User: Which surface of this target, an ArsR/SmtB family transcription factor from Gulosibacter, does the 66-residue minibinder cover?

Target: MSNSPALPSPARRGSGFAWPGRVGDEAISADAAAALADALAIVADTARIRILSLLASHDPRPMTVTELTEALGCSQATVSHHLKLLVAAEVVTVERAGNWRLYRPDADALGRLIASVSTHD

Starting binder: SRLKGDVGKLLQIIHNSGKDREKKKLMHDALALLTKMYMKKYGISEELSKEVLKFVEDNYDEVVSN

Here is the predicted structure of the unmutated complex.
């Protein structure tokens, strides 16, 4: 069943898709594209998006697991699991201050992604 | 701008990453947040910041489509 005409987009109607405002015409390799998609996919989870959004809103003030748990209404174990994944993905940082773990958004995450797509030689 | 072009390539990667519209919505939202954080840290002007974020949001429907 073809229903494409109901939601036309000039950028989608032609063969070849083009992004408004794109600069340069260098293709990203399939391997680089997959790695970038995998990195974004780590963050692409409802709870992980909400954690990152809360951290970004409070920046430069860090948040604890307890504060995130109260804001999200999830178990502390669930929030800790998500934070571990976000720290491993380098989109969140953690530091210790006495007995507390303090979490912040990693503002350099985009720069690392951009470095992967900005190379030209 | 170079930042807008680079973010555009990331949006294209999201679009081409598969057919899961809900996953692509979340990837788009993740990219928007990472972009805001970056621009705040590196002191990108308010004018350019608005332009880049508008570009990200204007392409939402296309990015998440199949």
């Amino acid at each position: 069943m073809s229903n494409s005409p109901a939601l036309p987009s000039p950028a989608r109607r032609g063969s070849g898709f083009a992004w408004p405002g794109r600069v340069g015409d260098e293709a990203i390799s399939a391997d680089a594209a997959a790695a970038l998609a995998d990195a974004l996919a780590i963050v692409a989870d409802t709870a992980r998006i909400r954690i990152l959004s809360l951290l970004a809103s409070h920046d430069p003030r860090p948040m604890t697991v307890t504060e995130l748990t109260e804001a999200l209404g999830c178990s502390q174990a669930t929030v800790s699991h998500h934070l571990k994944l976000l720290v491993a993905a380098e989109v969140v940082t953690v530091e210790r201050a006495g007995n507390w773990r303090l979490y912040r958004p990693d503002a350099d995450a985009l720069g690392r992604l951009i470095a992967s797509v900005s190379t030209h030689d | 701008s170079r930042l807008k072009g680079d973010v555009g390539k990331l949006l294209q990667i999201i679009h081409n990453s598969g057919k899961d519209r809900e996953k692509k919505k979340l990837m788009h939202d993740a990219l928007a947040l990472l972009t805001k954080m970056y621009m705040k840290k590196y002191g990108i002007s308010e004018e350019l910041s608005k332009e880049v974020l508008k570009f990200v949001e204007d392409n939402y429907d296309e990015v998440v489509s199949n």

Reply: It covers a largely nonpolar, helical surface. Binder helix 1 lies against target L36, L40, L113 and V117. Helix 2 runs from target A37 past I49 and L52 to L110, and helix 3 meets a target loop bearing F17 and W19. All structures here are modeled, so every effect on binding is a prediction rather than a measurement.

User: Taking the start as the running best, what does K4->E + L26->I do?

Reply: The pair is predicted to be strongly deleterious. In helix 2, L26 touches target A44, D45 and I49, whereas isoleucine retains only A44. E4, in helix 1, merely grazes target R12, and the binder shifts. Branching near the backbone may cost position 26 its reach, though neither replacement is tested alone.

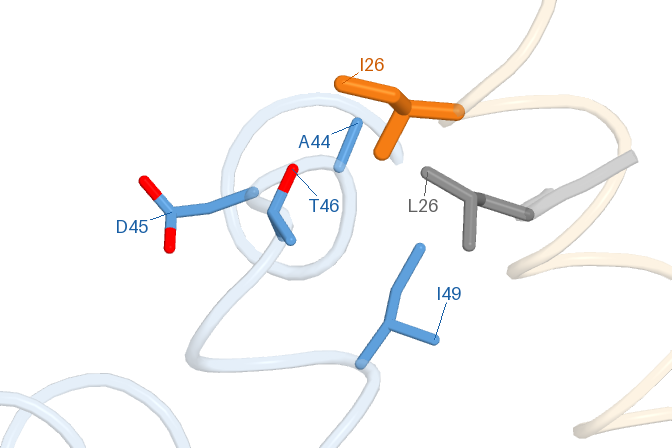
L26->I beside target A44, D45, T46 and I49, with the old side chain gray, the new one orange and target residues blue. Here and below, any dashes link polar atoms that lie close in one sampled model; only those that persist from model to model count as bonds in the text.

User: How about L31->F + L33->V, both in helix 2?

Reply: This step is predicted to be highly deleterious. F31 makes fuller contact with target L110 than leucine does, but the shorter V33 keeps target L52 while losing S53. Binder F55 and E62 also lose contacts with the target loop, so the cause may extend beyond helix 2.

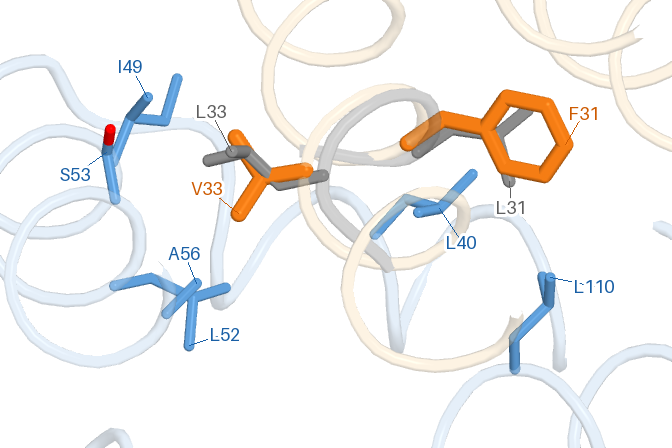
L31->F + L33->V among target L40, I49, L52, S53, A56 and L110.

User: And L33->F + V63->I?

Reply: The prediction is strongly deleterious, and the binder cannot be placed reliably. In the running best, L33 rests against target L52 and S53, and V63, in helix 3, against target W19. Both replacements add bulk, so crowding is plausible, but there are no trustworthy new contacts to confirm it.

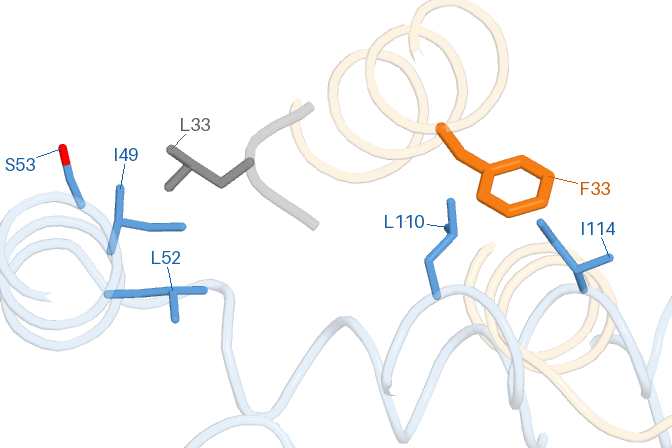
L33->F overlaid on the earlier design's pose, near target I49, L52 and S53.

User: What happens with L26->S + M27->I?

Reply: They are predicted to be severely deleterious, leaving the binding geometry uncertain. These helix 2 neighbors together cover target A37, L40, A44, D45 and I49. Serine offers little nonpolar surface and isoleucine lacks methionine's flexible reach, so that patch may be left poorly covered.

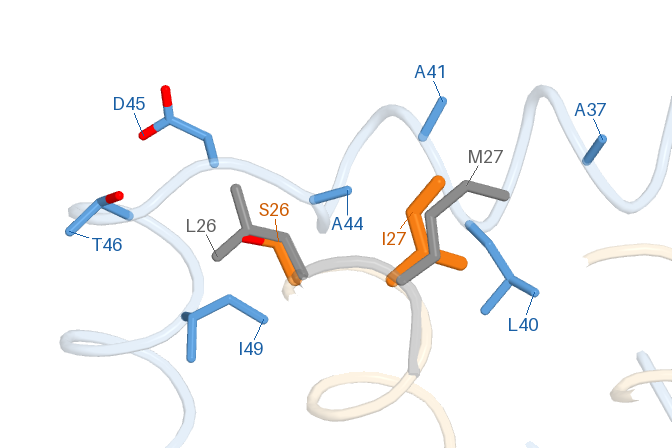
L26->S + M27->I superimposed on the earlier pose, by target A37, L40, A44, D45 and I49.

User: What about I13->A + M37->D?

Reply: A large deleterious effect is predicted, with no dependable arrangement of the complex. I13, in helix 1, contacts target I28, A33 and L36, while M37, in helix 2, sits among target L52, A56, P105, D106 and A107. Alanine would shrink one contact, and aspartate would put charge into a mostly nonpolar pocket.

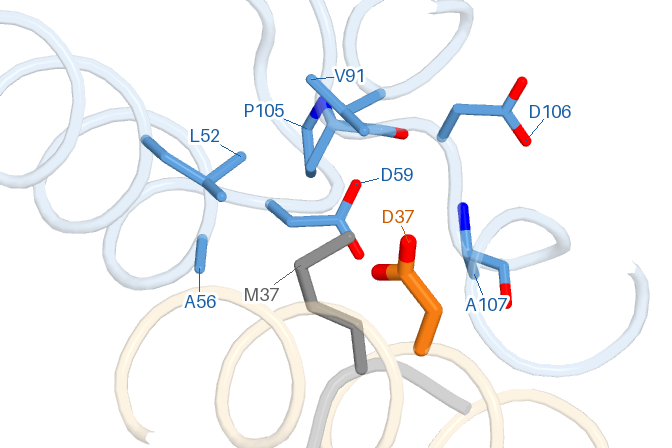
M37->D laid onto the earlier pose, among target L52, A56, P105, D106 and A107.

User: How does M37->Q + K41->G fare?

Reply: It too is predicted to be strongly deleterious, and the model settles on no clear placement. Glutamine is about methionine's size but polar, which may suit that pocket poorly. Glycine would remove binder K41's salt bridge to target D108 and its contact with A107, and could loosen helix 2.

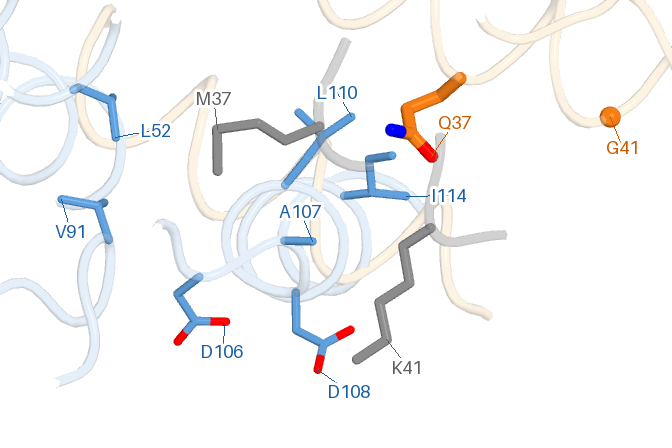
M37->Q + K41->G overlaid on the earlier pose, near target L52, D106, A107 and D108.

User: What of L10->E + Y42->D?

Reply: These replacements are predicted to be heavily deleterious, with no credible docked structure. L10, in helix 1, nestles against target L36, L113 and V117, where burying a charge would be costly. Y42, in helix 2, hydrogen-bonds to target D108, which an aspartate would more likely repel.

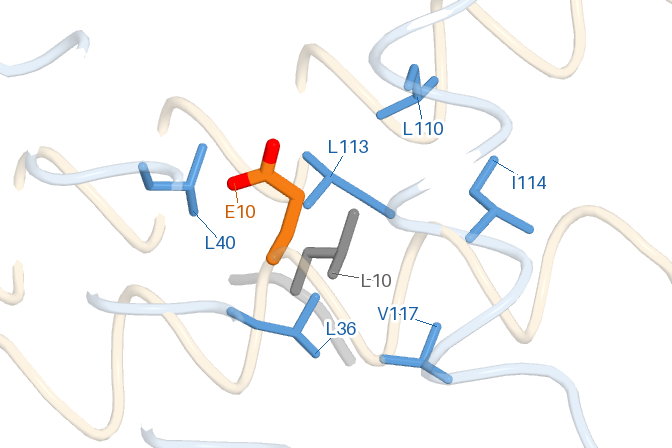
L10->E superimposed on the earlier pose, facing target L36, L113 and V117.

User: And L33->Q + L34->V?

Reply: The predicted effect is strongly deleterious, and the binder's position becomes unreliable. These helix 2 leucines normally meet target L52, S53 and V91. Glutamine adds polarity and valine shortens the reach. Steps with smaller, larger and polar residues at 33 all fare badly, suggesting leucine fits well, although each includes a second replacement.

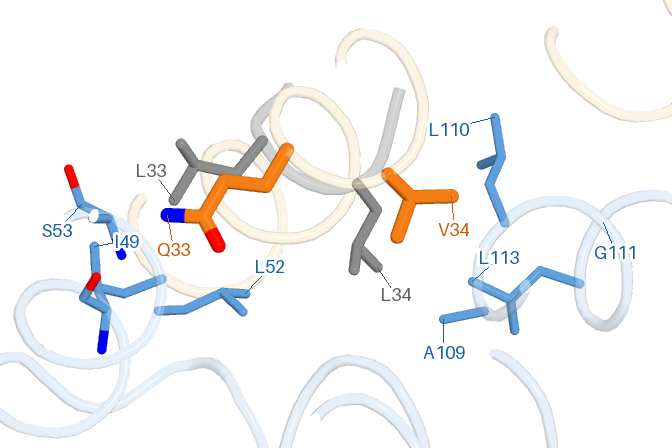
L33->Q + L34->V laid onto the earlier pose, near target I49, L52, S53, L110 and L113.

User: What does Y38->R + F55->W give?

Reply: The combination is predicted to be very deleterious and yields no convincing complex. Y38, in helix 2, leans on target L110, and F55, in helix 3, on target P20. Arginine would trade an aromatic face for a charged chain, and tryptophan may need more room than is available.

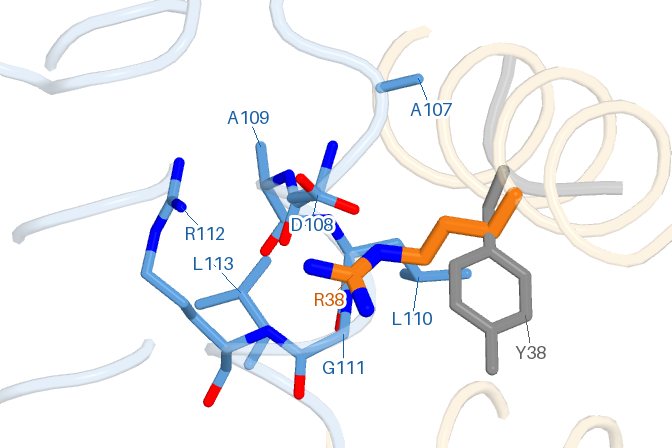
Y38->R overlaid on the earlier pose, beside target A107, D108, L110 and R112.

User: Suppose the pair is I14->F + F55->W?

Reply: It is predicted to be strongly deleterious, again without a secure placement. I14, in helix 1, contacts target L40, where a rigid ring might not fit. Tryptophan at 55 is shared with the previous step, making it a suspect, but both partners could be harmful themselves.

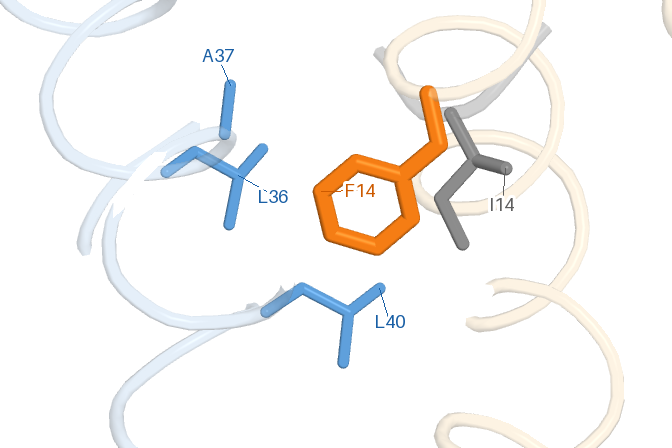
I14->F near target L36, A37 and L40.

User: How about V7->K + K40->I?

Reply: Modeling predicts a sharply deleterious result, with the binding mode unresolved. V7, in helix 1, only brushes target L110, but lysine could bring charge toward that nonpolar surface. K40, in helix 2, hydrogen-bonds to the backbone of target D59, which an isoleucine side chain cannot do.

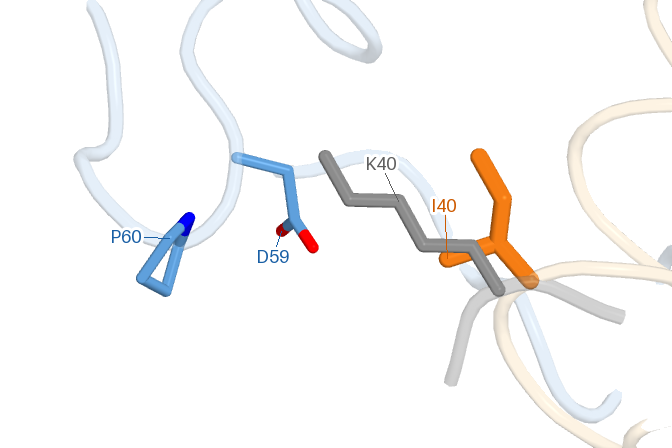
K40->I next to target D59 and P60.

User: What comes of L34->F + F55->L?

Reply: This step is predicted to be deleterious, though less severely. L34 contacts target V91, while F34 also reaches target V43, L52, A109, L110 and L113. L55 still meets target P20. However, binder M27 loses target A44, and binder M37 loses target L52. The ring may displace its neighbors, or position 55 may need phenylalanine. The start remains the running best.

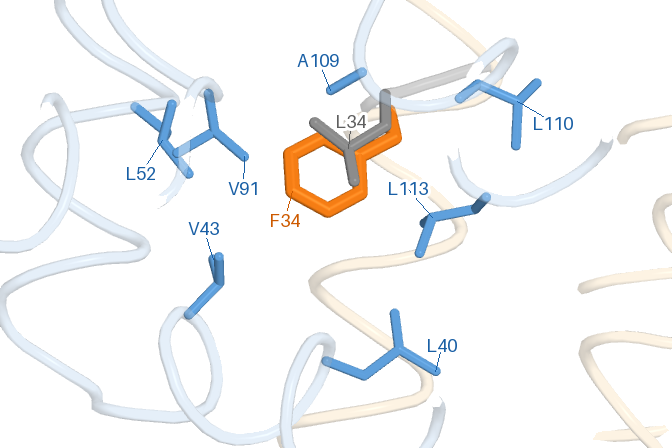
L34->F among target L40, V43, L52, V91, A109, L110 and L113.

User: And T35->I + M37->I?

Reply: Together they are predicted to be beneficial, and both enter the running best. In helix 2, I35 keeps threonine's contact with target L110 but swaps a hydroxyl for nonpolar surface. I37 retains target L52, A56, P105 and A107, giving up D106. Binder K23 gains a hydrogen bond to the backbone of target A41. Unlike aspartate or glutamine, isoleucine keeps position 37 hydrophobic, which probably suits the pocket, but the gain cannot be assigned to either replacement.

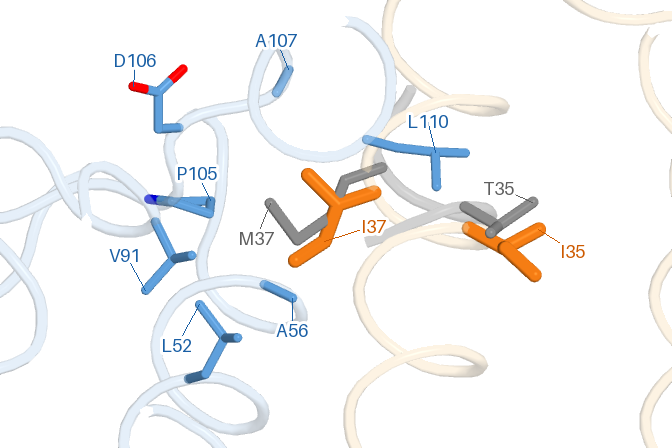
T35->I + M37->I with target L52, A56, P105, D106, A107 and L110.

User: On that design, what does K19->Y + D29->E do?

Reply: The prediction is beneficial, so both are carried into the running best. Binder K19, in the loop between helices 1 and 2, has no lasting contact, whereas tyrosine lies over target A37 and A41 and hydrogen-bonds to target D38. In helix 2, the longer E29 rests against target I49, which aspartate only skims. Binder D6 and M27 also pick up target S118 and A41, respectively. The pair seems to extend the interface at its edges, with the individual shares unknown.

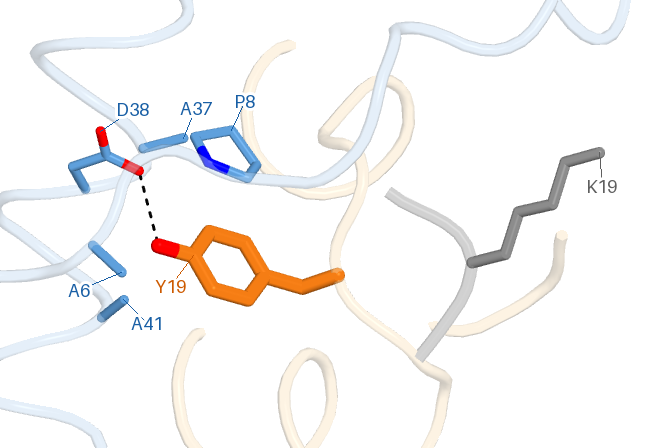
K19->Y by target A37, D38 and A41, with the old binder laid onto the new pose.

User: What about R2->K + L11->F, both in helix 1?

Reply: They are predicted to be roughly neutral and are not kept. R2 has no stable contact, and K2 just grazes target S118. L11 touches target W19, while F11 meets target F17 instead, as does binder V63. Binder G8 loses its backbone hydrogen bond to W19 and binder N59 its contact there, but binder K9 no longer sits near the like charge of target R22. Gains and losses may cancel.

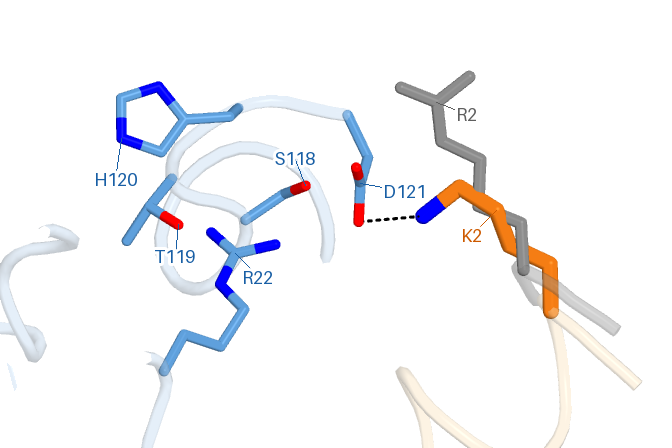
R2->K near target R22, S118, T119, H120 and D121.

User: And L31->E + N59->Y?

Reply: This pair is predicted to be strongly deleterious, with no reliable placement, so the running best stands. L31, in helix 2, lightly touches target L40 and L110, an unwelcoming setting for a charge. N59, in helix 3, lies against target W19, where tyrosine may be too bulky.

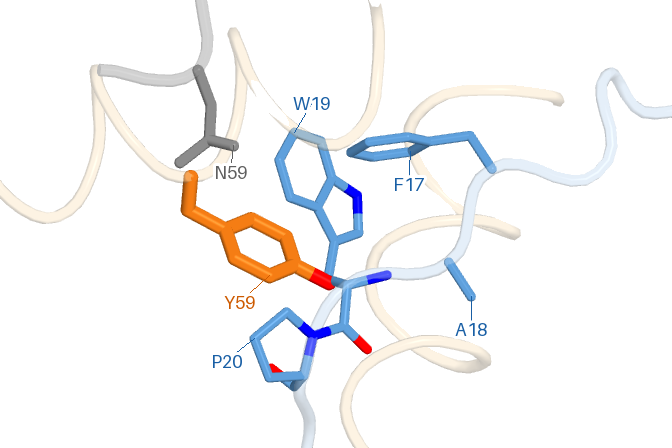
N59->Y overlaid on the earlier pose, beside target F17, A18, W19 and P20.

User: Which design is best overall?

Reply: The one carrying K19->Y + D29->E + T35->I + M37->I. It is predicted to be far better than the start, and its interface is modeled with confidence.

Final binder: SRLKGDVGKLLQIIHNSGYDREKKKLMHEALALLIKIYMKKYGISEELSKEVLKFVEDNYDEVVSN

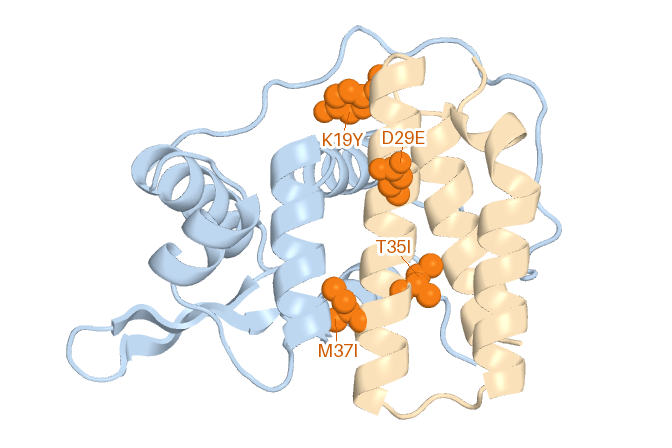
The final complex, with the target pale blue, the binder pale orange and side chains that differ from the start as orange spheres.

User: What does this target want from a binder?

Reply: The predictions favor a continuous, closely fitted hydrophobic face. In binder helix 1, L10, I13 and I14 cover target L36, L40, L113 and V117. In helix 2, L26 and M27 cover the region around target A44, L33 and L34 meet target L52 and V91, I37 fills the pocket by target A56 and P105, and I35 and Y38 cover target L110. Binder L11, N59 and V63 rest against target W19.

At the edges, they favor side chains that can reach and hydrogen-bond: binder Y19 to target D38, Y42 to target D108, and K23 and K40 to the target backbone, with E29 long enough to touch target I49.

They disfavor charged or polar residues at binder 10, 31, 33 and 37, shorter side chains at 13, 26, 33 and 34, and larger rings at 14, 33, 34 and 55, even when a ring adds contacts. Because every step pairs two replacements, these preferences for individual positions remain inferences.